# Fitting a minibinder to an exposed helix

How can a small protein cover greasy side chains on a helix while accommodating the charged ones beside them? That is the problem posed by this site on a polymerase beta nucleotidyltransferase domain-containing protein from an unclassified Comamonas. All structures and effects on binding here are computed predictions, not measurements.

Target sequence: MWGYARFTELGLLIQVAAQVKTDMTLINIQQLKEIGPEIRAMALTHGCINPRIFGSVASGSNMASSDIDIVIDALPGTSLLAIIRLEAALQERFQLPFQVLTAKSLPIAWRNKALATAVSI

Starting binder: SGAQEALIRELFSMIEASPLVKIPANGFLSRKQWELRDVMRETVKAEPDGASLEVGERILAKLRRVQQ

Computed backbone of the complex, before any changes:
């Protein structure tokens, strides 16, 4: 196999780009509500409650490059590492570009508007 | 091995004890905590379990560097 390692690397890059493009155009809020119970259970095992979807996915304006923003409330004692592990676990479990944020990490001036448009799951 | 599991557990116990890993009551992360968050995201994303010896060593190294 001439240049096998080089061809494998190029094939991987093409495969990743195609997968990202396909996955980002298929998700909507109704599909996220269907997996909501599992998301809530996973969040609780990481000390997080009350998951809500916001941003472009919540408004239905998401594009192929959009992340899926989840806002949660962290229970007392929940560490930053626990939130990062929840984010990675959701990404691994569902193969979707989840980002997990705490409600309190949002700027105060922006927080109320963002949370008013958030969709509970 | 059991010795390796014990080492991993102790390593993450040290990480979780750091004040930089605690979420402040007001929710506002310091610049050092944002930098640590970025490193933790990249490190945990590379390991599906997120609890390997390599992940723990990388996070602890960043913690020590940020605390300097």
């Amino acid at each position: 196999m001439w240049g096998y390692a080089r061809f494998t690397e190029l094939g991987l890059l093409i495969q990743v780009a195609a997968q990202v493009k396909t996955d980002m155009t298929l998700i909507n809020i109704q599909q996220l509500k269907e997996i909501g119970p599992e998301i809530r259970a996973m969040a609780l095992t990481h000390g997080c409650i009350n998951p809500r979807i916001f941003g472009s996915v919540a408004s239905g304006s998401n594009m192929a490059s959009s992340d899926i923003d989840i806002v949660i409330d962290a229970l007392p004692g929940t560490s930053l590492l626990a939130i990062i592990r929840l984010e990675a676990a959701l990404q691994e479990r569902f193969q979707l570009p989840f980002q997990v944020l705490t409600a309190k990490s949002l700027p105060i001036a922006w927080r109320n508007k963002a949370l008013a448009t958030a969709v509970s799951i | 091995s059991g010795a390796q599991e014990a080492l991993i557990r102790e390593l993450f116990s040290m990480i979780e004890a750091s004040p930089l890993v605690k979420i402040p009551a007001n929710g506002f992360l310091s610049r050092k905590q944002w930098e640590l968050r970025d490193v933790m995201r990249e490190t945990v994303k590379a390991e599906p379990d997120g609890a390997s010896l390599e992940v723990g060593e990388r996070i602890l190294a960043k913690l020590r560097r940020v605390q300097q």

The target's helix presents Leu80, Leu81, Ile83 and Ile84, flanked by Ser79, Arg85 and Glu87. The 68-residue binder meets them with its first two helices and the connecting loop. Below, residues numbered above 68 are the target's, and the rest are the binder's. Each step is compared with the parent, the best design so far.

## R37I + V44I

Is it true that R37I + V44I would leave predicted binding unaffected? No, it would rise. In the second helix, Ile37 keeps the contact Arg37 makes with Leu80, without the charge. Val44 rests against Ile84, whereas Ile44 only grazes Leu81, Ile84, Arg85 and Ala88. In the loop, Val21 gains Ser79 and Leu29 gains Leu80. A more nonpolar face plausibly suits this patch, though neither edit can be credited alone. This design becomes the parent.

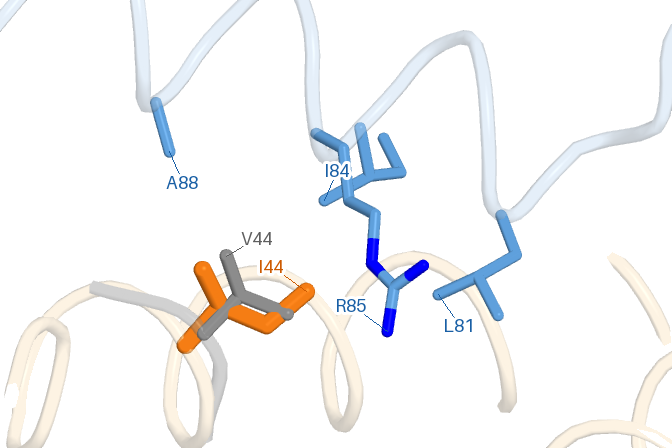
V44I near target Leu81, Ile84, Arg85 and Ala88, with the old side chain gray, the new one orange and target residues blue. Dashes in these pictures mark polar contacts in a single prediction; a bond that most other predictions lack is treated as absent in the text.

## M40I

Does M40I strengthen or weaken the modelled complex? It weakens it greatly. From the second helix, Met40 spans Leu80, Leu81 and Ile84, but Ile40 reaches only Ile84. Both are hydrophobic, so the likely difference is shape: methionine's long, flexible chain reaches where a branched one cannot. The parent stays.

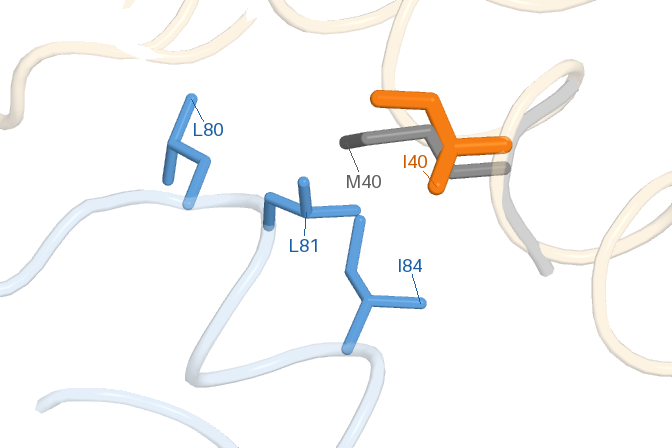
M40I beside target Leu80, Leu81 and Ile84.

## E16G + L29I

What is the impact of E16G + L29I on predicted binding strength? It falls sharply, and the binder has no reliable placement. In the parent, first-helix Glu16 hydrogen-bonds to Ser79 and touches Leu81, while Leu29 lies against Leu80. Glycine may loosen the helix and isoleucine may fit the loop poorly, but the effects cannot be separated. Neither edit is kept.

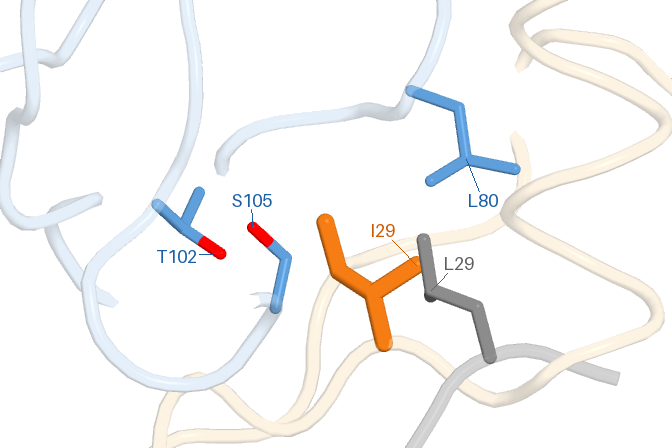
L29I near target Leu80, Thr102 and Ser105.

## E16F + L29F + E42R

Is predicted binding diminished in the E16F + L29F + E42R variant? Yes, severely, with no dependable docking. Aromatic rings replace the side chains that meet Ser79, Leu81 and Leu80, and the charge reverses at second-helix position 42, which has no lasting target contact. Crowding is one possible cause. The parent is unchanged.

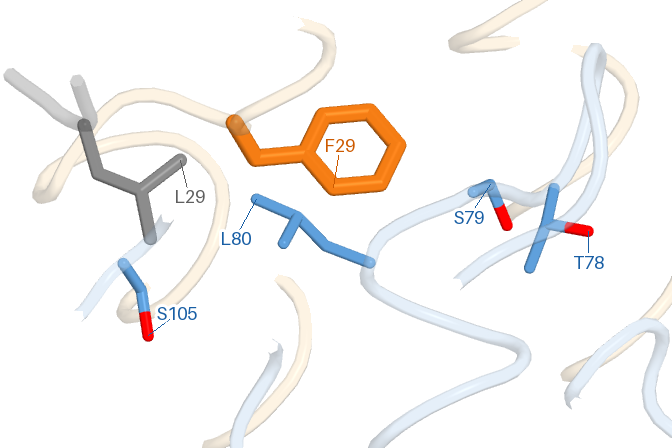
L29F, laid onto the parent's pose, near target Thr78, Ser79, Leu80 and Ser105.

## R41P + E42D

Would R41P + E42D leave predicted binding as it is? No, it would drop steeply, leaving the binder's position uncertain. The parent's Arg41 lies against Ile84 and forms a salt bridge with Glu87. Proline cannot make that bridge and tends to disrupt helices, so it is the likelier culprit, although it is not tested apart from Asp42. Both edits are dropped.

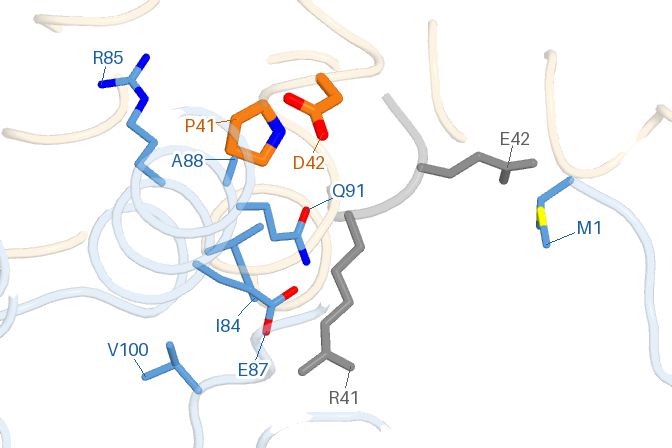
R41P + E42D, laid onto the parent's pose, near target Ile84, Arg85, Glu87 and Ala88.

## E16K

Does E16K make the predicted complex stronger or weaker? Stronger. Lys16 gives up the hydrogen bond to Ser79 but keeps the Leu81 contact. Elsewhere, Ile44 settles against Arg85 and Glu47 forms a salt bridge with it, while Ile23 loses Ile83 and Arg41 loses Ile84. The Ser79 bond thus appears dispensable, and the gain may come from the adjustment around Arg85. E16K joins the parent.

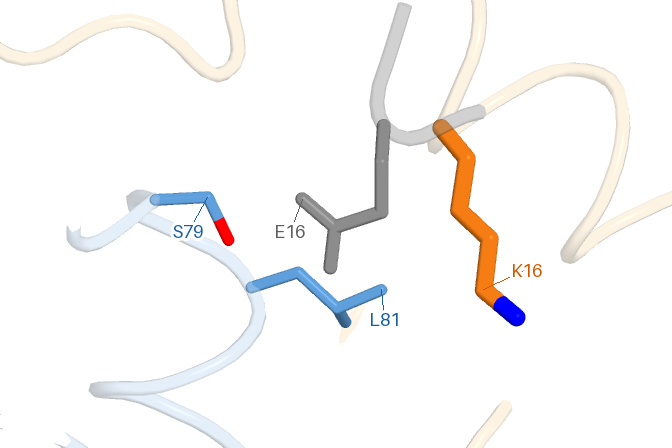
E16K beside target Ser79 and Leu81.

## N26D + Q33N + P48R

How does N26D + Q33N + P48R affect predicted binding strength? It increases. In the second helix, Asn33 sits against Leu80, which Gln33 only brushes. Loop residue 26 remains marginally in touch with Lys104, and Arg48 just reaches Glu92, whereas Pro48 has no stable contact. Val21 gains Leu81 and Ile23 regains Ile83. Closer packing and complementary charges may both help, though neither new charge forms a salt bridge with the target. All three edits carry forward.

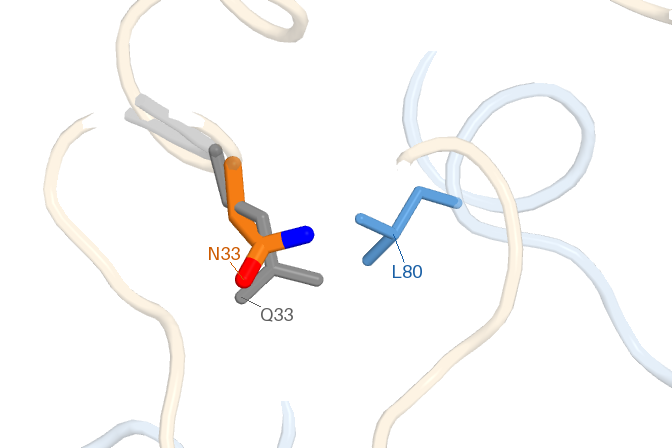
Q33N beside target Leu80.

## M40A + I44M + E47D

Does M40A + I44M + E47D diminish predicted binding? Yes, greatly. Ala40 retains Ile84 but loses Leu80 and Leu81, and the shorter Asp47 loses the salt bridge to Arg85. Met44 keeps isoleucine's contacts with Ile84 and Arg85. The loop also shifts, with Ile23 leaving Ser79 and Ile83. Lost reach at 40 and 47 is a plausible explanation. The parent stands.

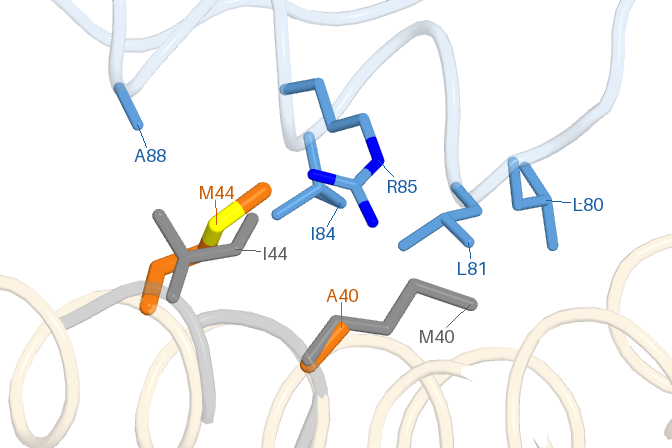
I44M and M40A near target Leu80, Leu81, Ile84, Arg85 and Ala88.

## I23L

Is it true that I23L would leave predicted binding unaffected? Yes, essentially. Leu23 loses isoleucine's contact with Ser79 but still covers Leu80 and Ile83, suggesting that this loop position accepts either branching pattern. The parent keeps Ile23.

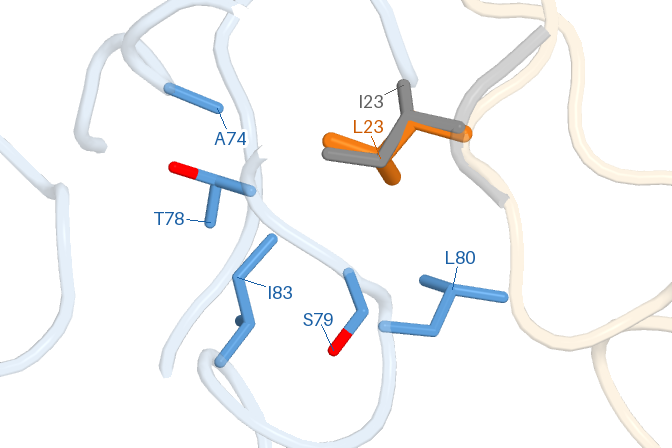
I23L near target Ser79, Leu80 and Ile83.

## V21A + A25V + D26E

Does V21A + A25V + D26E strengthen or weaken the computed complex? Neither, to any clear degree. Ala21 loses Leu81 but preserves the backbone-to-backbone hydrogen bond with Leu80, which needs no particular side chain. Val25 makes a backbone hydrogen bond to Lys104, which Ala25 only skims. Glu26 drifts from Lys104, and Asn33 from Leu80. These changes may offset one another, and none is adopted.

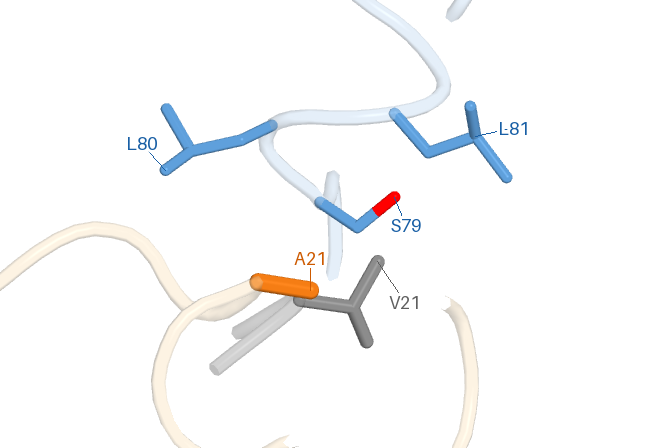
V21A beside target Ser79, Leu80 and Leu81.

## L20Y + L29F

What does L20Y + L29F do to predicted binding strength? It decreases. Loop residue 20 grazes Leu80 before and after, and Phe29 meets Leu80 and Ser105 just as Leu29 does. The contacts do not explain the loss. The parent keeps both leucines.

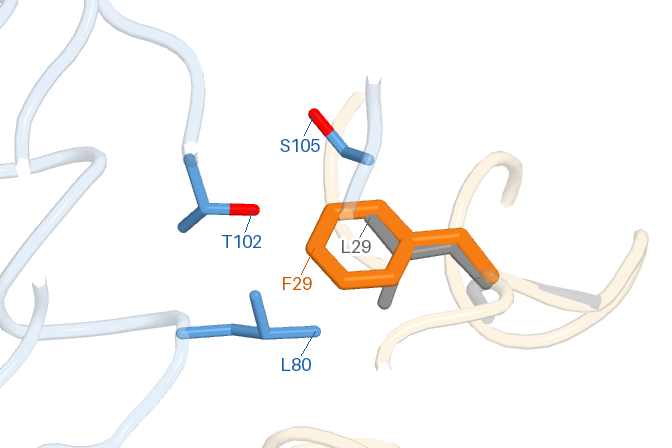
L29F near target Leu80, Thr102 and Ser105.

## M40A + R58G

Is predicted binding diminished in the M40A + R58G variant? Yes. Ala40 loses Leu80 and only brushes Leu81 and Ile84, while Ile23 slips from Ser79 and Ile83. Position 58, in the third helix, makes no persistent target contact either way. A gap left by Met40 is the likely problem, though glycine could also destabilize the fold. Neither edit is retained.

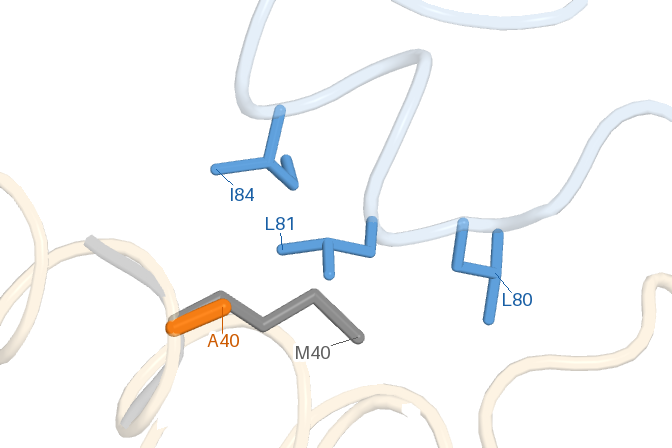
M40A beside target Leu80, Leu81 and Ile84.

## F12Q + M40F

Would predicted binding be unaffected by F12Q + M40F? No, it would fall a long way. First-helix Phe12 covers Leu81 and Arg85, whereas polar Gln12 holds neither. Phe40 keeps Leu81 and Ile84 but trades Leu80 for Arg85, and the bridge from Glu47 to Arg85 disappears. A ring at 40 apparently cannot replace the original pairing, though either edit could be responsible. The parent remains.

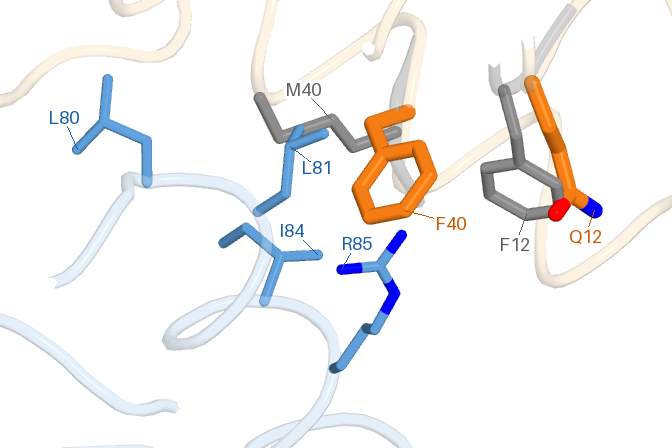
M40F and F12Q near target Leu80, Leu81, Ile84 and Arg85.

## I15N + L20E + I44Y

Does I15N + L20E + I44Y strengthen or weaken the predicted complex? It weakens it drastically, and no trustworthy arrangement emerges. In the parent, first-helix Ile15 touches Leu81, Leu20 borders Leu80, and Ile44 meets Ile84 and Arg85. Polar groups beside the target's leucines and a bulky tyrosine at 44 could each spoil the fit. The edits are discarded.

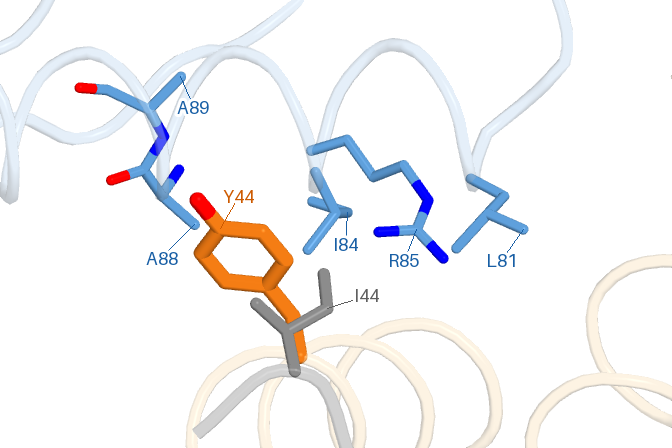
I44Y, laid onto the parent's pose, near target Leu81, Ile84, Arg85 and Ala88.

## L20A + M40R

What is the impact of L20A + M40R on expected binding strength? It drops heavily, and the model cannot place the binder with confidence. Alanine trims a side chain at the edge of Leu80, while arginine puts a charge where Met40 nestles among Leu80, Leu81 and Ile84. Burying that charge is probably costly, although this pair does not isolate it. The parent is retained.

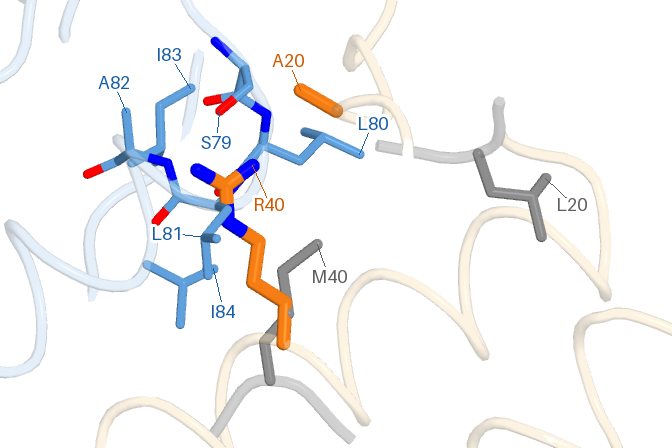
M40R and L20A, laid onto the parent's pose, near target Leu80, Leu81 and Ile84.

## D26F + L29F + R41N

Is predicted binding reduced by D26F + L29F + R41N? Yes, very much, and the docking becomes unreliable. The edits remove an acid near Lys104, enlarge the residue facing Leu80 and Ser105, and replace the arginine that bridges to Glu87. Phe29 still allows docking in L20Y + L29F, so the other edits probably contribute. None is carried forward.

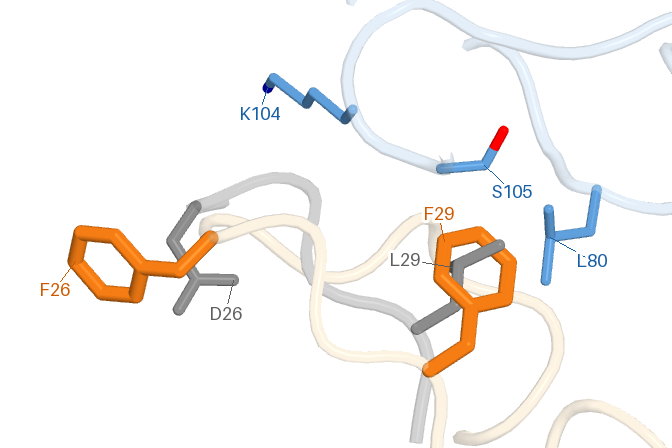
L29F and D26F near target Leu80, Lys104 and Ser105.

## What this target wants

The best design carries E16K + N26D + Q33N + R37I + V44I + P48R. It is predicted to bind far better than the start, with a confidently modelled interface.

Final binder: SGAQEALIRELFSMIKASPLVKIPADGFLSRKNWELIDVMRETIKAERDGASLEVGERILAKLRRVQQ

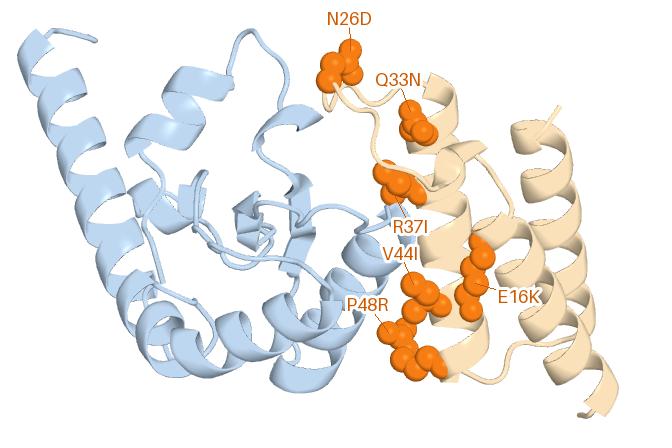
The final complex, with the target pale blue, the binder pale orange and side chains that differ from the start as orange spheres.

The predictions favor close, nonpolar cover for the target's Leu80, Leu81 and Ile84. Met40 spans this patch, and its long, flexible, uncharged chain has the clearest support, since every variant replacing it fares worse. Around it, the favored design has aromatic Phe12, aliphatic Ile15, Leu29, Ile37 and Ile44, and small Asn33. Lysine is preferred to glutamate at 16. The loop supplies a backbone hydrogen bond from residue 21 to Leu80 and accepts isoleucine or leucine at 23.

At the rim, the predictions favor long, complementary charged side chains: Arg41 for the target's Glu87 and Glu47 for its Arg85. They argue against shortening those partners, placing proline or glycine in the helices, making the central patch polar, or adding rings at 29, 40 or 44. Most of these cautions come from combined edits, so they are less certain than the preference for Met40.